# A nanobody against a Burkholderiaceae c-type cytochrome

The target is a c-type cytochrome from Burkholderiaceae, possibly a single domain of it.

Target sequence: GNCGSCHTPSGVGFQEKALDEGGAAFLSGAPIDNWFASNLTGEHNTGLGRWSEADLAQFLKTGANRHATAFGSMVSVINHSTQALTDDDLTAMSHYLKSLPAAGGTGAPPYRDDPKATQAVLLRPANDAGAKVYTAYCMHCHGTDGKAFAPLLAPLAGNPNVLEHDATSLINVTLNGSETLVIGGVPSAYPMPAFANQLNDRQIADVLTFMRAGWNNGAPAVQAEAVAKLRKATEAAR

Starting nanobody, numbered sequentially along the chain: QVQLQESGGGLVQAGGSLRLSCAASGNTSGLDHMGWYRQAPGKEREFVAAIAIGGLTGYADSVKGRFTISRDNAKNTVYLQMNSLKPEDTAVYYCASIGIDYWGQGTQVTVSS

Folding the sequences together gives this model.
């Protein structure tokens, strides 16, 4: 497949860098429409550095693994393309992607799980605006430790999409939900529901800030203005 | 409307096994994602295991390797095989649809030491 068309930064200088596998930008993540296509390099936090070859092959086959669940345009890629590849093809693709050097990322040390402080906040959620929203709307599926029932339900703790500093995909999937992964003609992983009609921009910013800081994720806060911008930008699609 | 009926609970010694069943009746279309939850006295209800109609499963860390969720789509029944039971597994176990608010009445599992 043409992984570079979505996952490699584009622009005047970046098109030429995308043709060079050794280039700093190759497959390192990029915005596309109202999503952020994730980093596919060996970078340990936002890329595939913590994924085994088996984890990646499972993701390409089914759209979900112990680290993440597909959303946005990647659902269509899995539903209509990568699930049909043979096990040998998936192994070869996974081996190739895992061979890519680290690029991009946040500069932070490798993610290490640490749920205790966040679980303590969740014991008294009224004292934290993001924890209030999480407890009321999110905790039922994602858990007090952010680990959910991976791969059936997406984890948040250590998830590369949560660690990614560009929050566009998290805002979009929270507002608009995810389409259903359909594997072998039947629904598989549970799709993220849409919250655009249930949560206002401040509530979404607060809960994403909570999740992105929680469980040692250490990602930056999300501002209500960013949520408002994306809510308007995706209004027609809803 | 859907009715979910759990069975198979009971009293068992630590190290033992039980198999819970959850039979669905009524309009069972749309029950693509089913799960087991449990609630011990004085604690919040927690996830145990979930299964998609195509067989994808997920488990809480506390039960991985010991519990197995399965389903028979022809019978509209979901199962939870619980092995190597511990006193900490004592709870009321509920069958539920994920994302749709259908719940069974619960079945008591008591694991004695």
């Amino acid at each position: 497949g043409n992984c570079g068309s979505c996952h490699t930064p584009s622009g005047v200088g970046f098109q030429e860098k995308a043709l060079d596998e050794g280039g700093a930008a190759f497959l390192s993540g990029a915005p596309i429409d109202n999503w952020f296509a994730s980093n596919l390099t060996g970078e340990h936090n936002t890329g595939l550095g913590r994924w085994s070859e088996a984890d990646l092959a499972q993701f390409l086959k089914t759209g979900a693994n112990r680290h993440a669940t597909a959303f946005g345009s990647m659902v269509s890629v899995i539903n209509h393309s990568t699930q049909a590849l043979t096990d040998d093809d998936l192994t070869a693709m996974s081996h190739y992607l895992k061979s890519l050097p680290a690029a991009g990322g946040t500069g932070a040390p490798p993610y290490r799980d640490d749920p205790k402080a966040t679980q303590a906040v969740l014991l008294r959620p009224a004292n934290d605006a993001g924890a209030k929203v999480y407890t009321a709307y999110c905790m039922h599926c994602h858990g007090t430790d952010g680990k959910a029932f991976a791969p059936l339900l997406a984890p948040l703790a250590g998830n590369p999409n949560v660690l990614e500093h560009d929050a566009t995909s998290l805002i979009n999937v929270t507002l608009n939900g995810s389409e259903t992964l359909v594997i072998g003609g039947v629904p598989s992983a549970y799709p993220m529901p849409a919250f655009a009609n249930q949560l206002n921009d401040r509530q979404i910013a607060d809960v994403l800030t909570f999740m992105r800081a929680g469980w040692n994720n250490g990602a930056p806060a999300v501002q209500a203005e960013a949520v408002a911008k994306l809510r308007k930008a995706t209004e027609a699609a809803r | 409307q859907v009715q979910l009926q759990e069975s198979g609970g009971g009293l068992v010694q630590a190290g033992g096994s039980l198999r819970l069943s959850c039979a669905a009746s009524g309009n069972t279309s749309g029950l693509d994602h089913m799960g087991w939850y449990r609630q011990a006295p004085g604690k919040e209800r927690e996830f145990v295991a979930a299964i998609a109609i195509g067989g994808l499963t997920g488990y809480a860390d506390s039960v991985k390797g010991r519990f197995t969720i399965s389903r028979d789509n022809a019978k509209n029944t979901v199962y939870l095989q619980m092995n190597s039971l511990k006193p900490e597994d004592t709870a009321v176990y509920y069958c539920a649809s994920i994302g749709i608010d259908y719940w069974g009445q619960g079945t008591q599992v008591t694991v004695s030491s």

Every structure and outcome described here is computed, and none comes from measurement.

## The CDR loops and the target's loop surface

Q: Round 1 applies His33→Phe + Gly99→Val to the starting design, our initial reference. What happens?

A: The pair is predicted to weaken binding greatly. In CDR1, His33 lies against target Leu152, Ala189 and Tyr190 and hydrogen-bonds to the Ser188 backbone, while Gly99 in CDR3 only grazes Tyr190. The variant cannot be placed reliably. Phenylalanine has no polar group for that bond, a possible cause, but valine may contribute too.

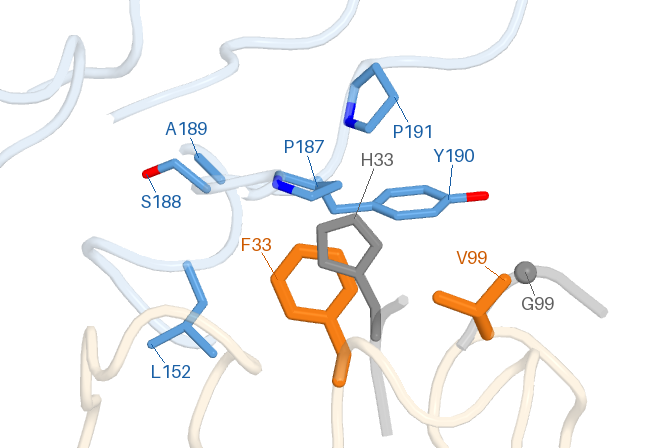
His33→Phe + Gly99→Val near target Leu152 and Pro187 to Pro191, with old side chains gray, new ones orange and target residues blue. Each close-up shows one of several predicted models, with close polar atoms joined by dashes; only those that persist from model to model count as bonds in the text.

Q: What does Asp32→Met + Ile53→Leu do in round 2?

A: Predicted affinity decreases sharply. Asp32 in CDR1 and Ile53 in CDR2 both rest on target Pro187. Greasy replacements might seem suited to a proline ring, yet no dependable pose emerges, and the contacts do not say why.

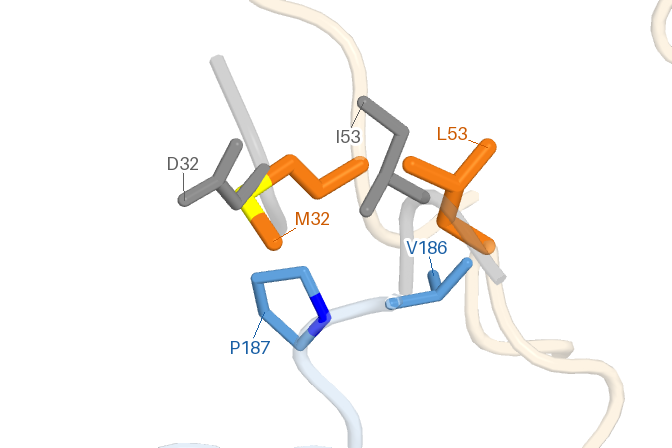
Asp32→Met + Ile53→Leu beside target Val186 and Pro187.

Q: How does Gly58→Leu + Gly99→Tyr fare in round 3?

A: This variant is expected to be a much weaker binder. Gly58 in CDR2 skims target Phe149, Ala150 and Leu152, and Gly99 skims Tyr190. Large side chains here could crowd the interface or strain the loops, though the pose is too uncertain to tell.

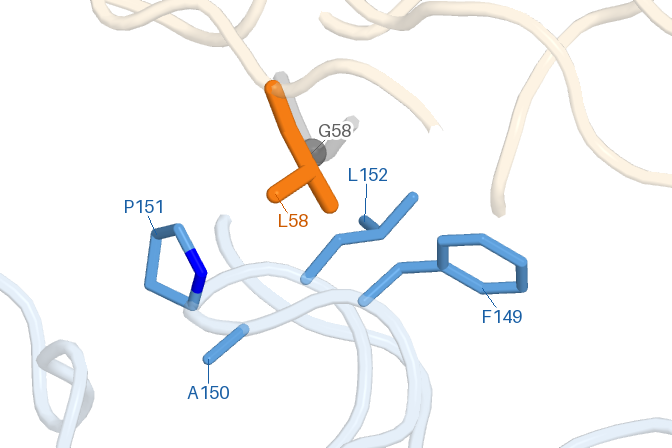
Gly58→Leu with target Phe149, Ala150, Pro151 and Leu152.

Q: Round 4 brings Ala50→Tyr + Tyr59→Met to CDR2. What follows?

A: These mutations are expected to reduce affinity greatly, so the starting design remains the reference. Ala50 sits against target Phe149 and Leu152, whereas Tyr59 hardly reaches Phe149. The new complex is poorly defined; a tyrosine ring may be too big for alanine's place.

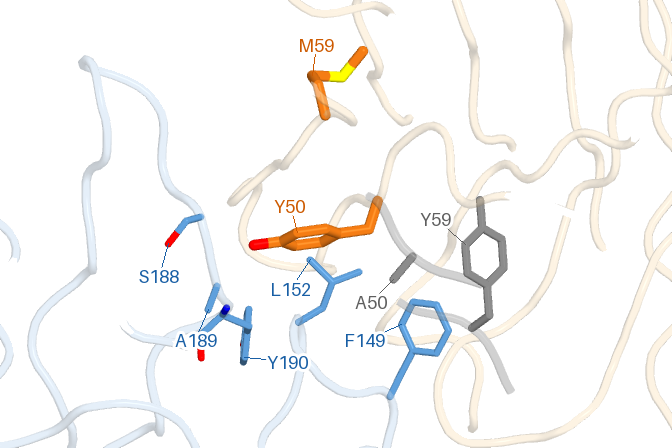
Ala50→Tyr + Tyr59→Met near target Phe149, Leu152 and Tyr190.

Q: What comes of His33→Tyr + Ile98→Leu in round 5?

A: Predicted affinity increases, and the variant becomes the reference. Tyr33 keeps histidine's contacts, spreads onto target Pro187, Ser188 and Pro191, and adds a hydrogen bond to the Ala189 backbone. Leu98 in CDR3 meets target Tyr190 as isoleucine did. Elsewhere, binder Ala60 gains target Phe149, while Ala50 draws back from Phe149 and Leu152. A ring with a hydroxyl seems well suited to a loop offering both nonpolar surface and exposed backbone, although the mutations are not tested separately.

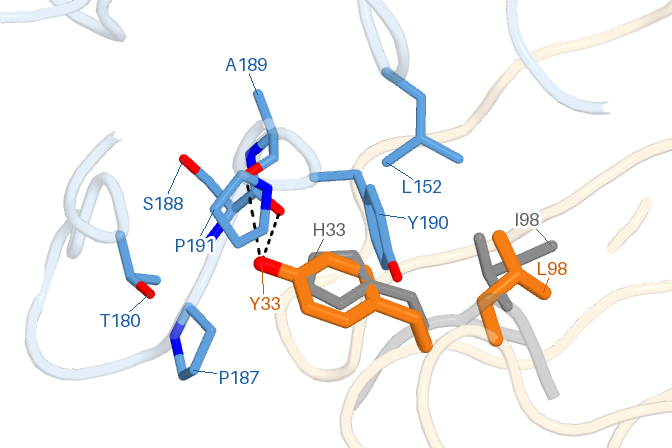
His33→Tyr + Ile98→Leu with target Leu152, Thr180 and Pro187 to Pro191.

## CDR2 and the patch around target Phe149 and Leu152

Q: Where does Ala50→Leu + Tyr59→Val lead in round 6?

A: The change is predicted to weaken binding and is not kept. Ala50 now only brushes target Leu152, whereas Leu50 presses against Leu152 and Leu153. Val59, like tyrosine, scarcely meets target Phe149. The added contact does not explain the decline; leucine may fit awkwardly, or Tyr59 may support the nanobody's own structure.

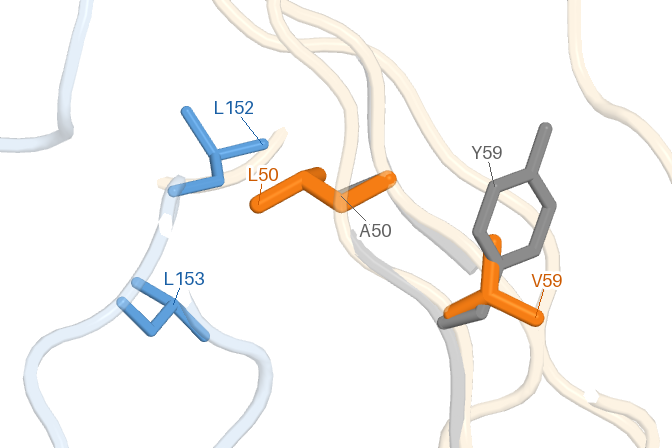
Ala50→Leu + Tyr59→Val near target Leu152 and Leu153.

Q: And Ala50→Pro + Gly99→Asn, in round 7?

A: This design is expected to be a stronger binder, and both mutations enter the reference. Pro50 nestles against target Phe149 and Leu152, while Asn99 stays as marginal to Tyr190 as glycine was. Framework Phe47 gains target His140 and Leu153, and Tyr33 loses Leu152. Proline's compact ring plausibly fills this hydrophobic spot without crowding it, but Asn99 could also help.

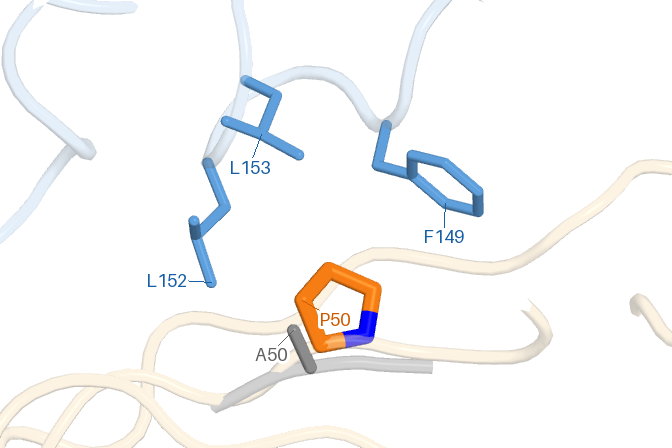
Ala50→Pro with target Phe149, Leu152 and Leu153.

## Around the target's Ser188 and Tyr190

Q: Round 8 tries Tyr33→Trp + Leu56→Ile. How does it compare?

A: Predicted affinity decreases, leaving the reference unchanged. Trp33 reaches target Thr180 and retains the Ser188 backbone bond, but gives up the Ala189 bond and its packing against Ser188 and Ala189. In CDR2, Ile56 keeps leucine's contacts with target Pro151, Leu152 and Ser188 but loses Ala189. The larger ring may follow this loop less closely than tyrosine does.

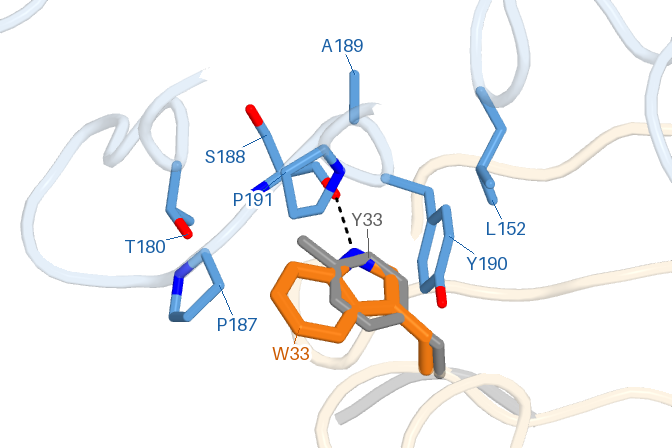
Tyr33→Trp with target Leu152, Thr180 and Pro187 to Pro191.

Q: What is the effect of Gly58→Asn + Leu98→Ile in round 9?

A: Together they are predicted to strengthen binding, giving a new reference. Where glycine made only glancing contact, Asn58 lies against target Phe149 and hydrogen-bonds to the Ala150 backbone. Position 98, back to its starting isoleucine, still touches target Tyr190, but its backbone hydrogen bond moves from Tyr190 to His140. Binder Leu56 loses target Ala189. An amide pairing with exposed backbone is a plausible source of the gain, though either mutation could contribute.

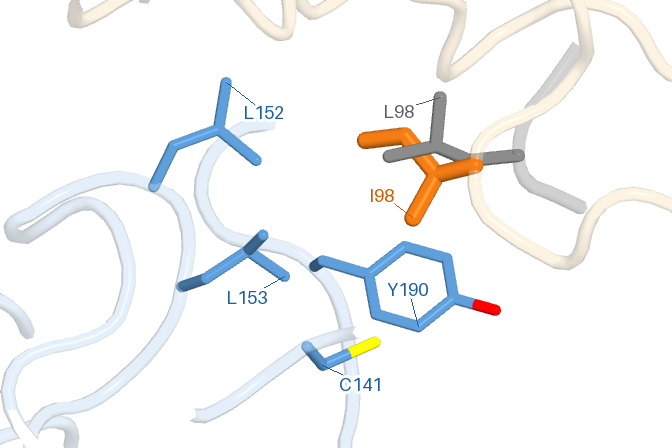
Leu98→Ile with target Cys141, Leu152, Leu153 and Tyr190.

Q: What happens with Tyr33→Ser + Pro50→Leu in round 10?

A: A much weaker binder is expected. In the reference, Tyr33 covers target Ser188 to Pro191, and Pro50 meets Phe149 and Leu152. The variant has no trustworthy pose. Serine has a hydroxyl but lacks tyrosine's reach and surface, and Leu50 also appeared in the round 6 decline, so both are suspects.

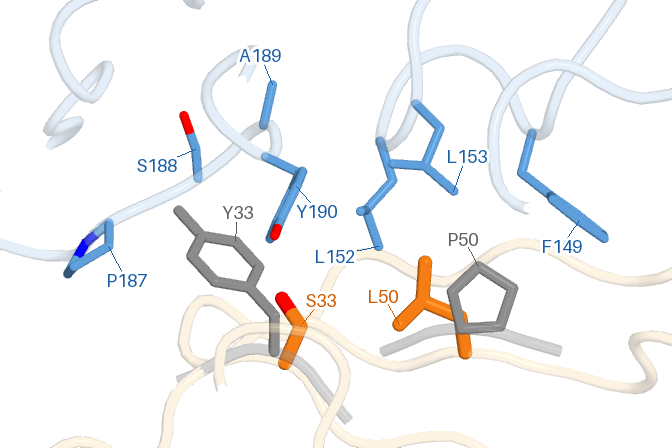
Tyr33→Ser + Pro50→Leu laid onto the reference pose, near target Phe149, Leu152 and Pro187 to Tyr190.

Q: How about Pro50→Ala + Leu56→Tyr in round 11?

A: The combination is expected to reduce affinity severely. Pro50 and Leu56 both touch target Leu152, with Leu56 also meeting Pro151 and Ser188. Their replacements leave the binding position unresolved. Earlier references accommodate Ala50, which suggests that bulky Tyr56 is the greater problem.

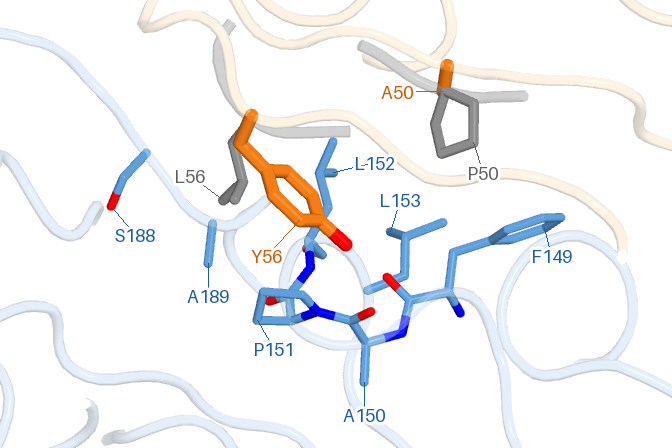
Pro50→Ala + Leu56→Tyr laid onto the reference pose, near target Phe149 to Leu153, Ser188 and Ala189.

## CDR1 and the target's exposed backbone

Q: Round 12 pairs Tyr33→Phe + Gly54→Asn. What results?

A: Predicted affinity decreases steeply. Phe33 still covers target Ser188 to Pro191 and adds Pro187, but the hydrogen bonds to the Ser188 and Ala189 backbone disappear. In CDR2, Gly54 had grazed target Val186 and Pro187, whereas Asn54 leans on Ser188. The missing hydroxyl is a likely cause, although replacing a loop glycine may carry its own cost.

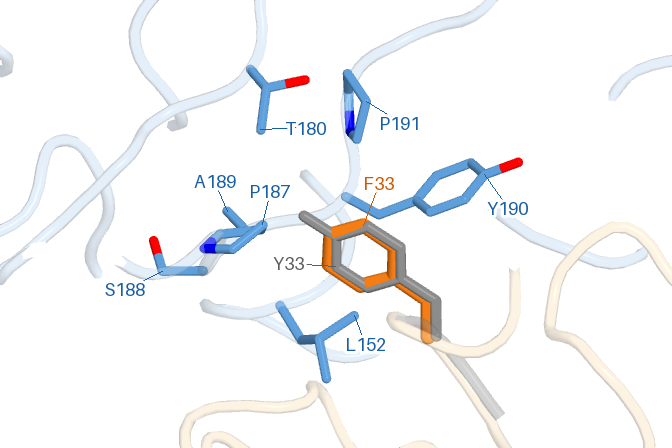
Tyr33→Phe with target Leu152, Thr180 and Pro187 to Pro191.

Q: What does round 13 show for Tyr33→Phe + Ile98→Phe?

A: This pair is predicted to weaken binding greatly. Phe33 adds target Leu152 but again makes no backbone bonds. Phe98 stays against target Tyr190, and its backbone bond shifts there from His140. Framework Tyr37 loses its hydrogen bond and packing with target His140, while Asp32 gains Pro187. Every Phe33 variant fares poorly, which points to the hydroxyl, though the disturbance at His140 may matter too.

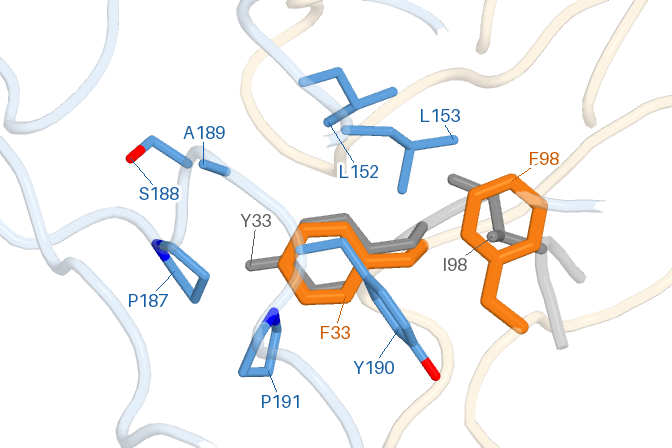
Tyr33→Phe + Ile98→Phe with target Leu152, Leu153 and Pro187 to Pro191.

Q: In round 14, what does Asp32→His + Asn58→Tyr do?

A: The variant is expected to be a far weaker binder, and the reference stands. His32 rests on target Pro187, which aspartate only brushed. Tyr58 keeps target Phe149 but loses the Ala150 backbone bond. Binder Tyr33 gains target Leu152, Ile98 gains Leu152 and Leu153, and Phe47 loses Leu153. The extra packing apparently cannot offset the lost bond, unless His32 is itself harmful.

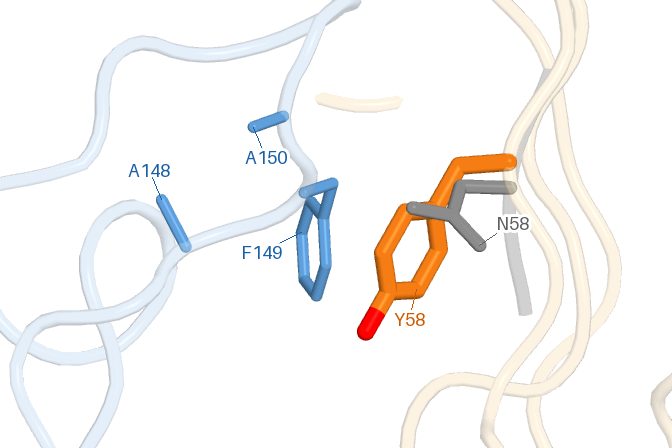
Asn58→Tyr with target Ala148, Phe149 and Ala150.

## The whole interface

The best design is the reference from round 9, carrying His33→Tyr + Ala50→Pro + Gly58→Asn + Gly99→Asn. It is expected to be a much stronger binder than the start, and its interface is modelled with confidence.

Final sequence: QVQLQESGGGLVQAGGSLRLSCAASGNTSGLDYMGWYRQAPGKEREFVAPIAIGGLTNYADSVKGRFTISRDNAKNTVYLQMNSLKPEDTAVYYCASINIDYWGQGTQVTVSS

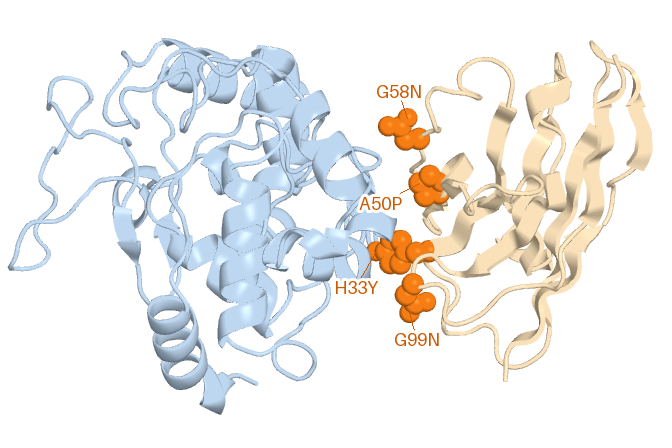
The final complex, with the target pale blue, the nanobody pale orange and side chains that differ from the start as orange spheres.

The predictions favor side chains that combine packing with hydrogen bonds to the target's backbone: tyrosine at binder position 33 for Ser188 and Ala189, and asparagine at 58 for Ala150. Around target Phe149 to Leu153, they favor compact proline at 50, flanked by nonpolar Phe47, Ala52 and Leu56. Binder Ile53 covers target Pro187, Ile98 meets Tyr190, and Tyr37, Ile100 and the Ile98 backbone engage His140. Asn99 comes along without a clear interface role.

Because mutations come in pairs, the cautions are inferences. The predictions discourage phenylalanine, serine or tryptophan at 33, leucine or tyrosine at 50 and 58, and aromatic rings at 56 and 98. Above all, they argue against trading a hydrogen bond to the target's backbone for more hydrophobic contact.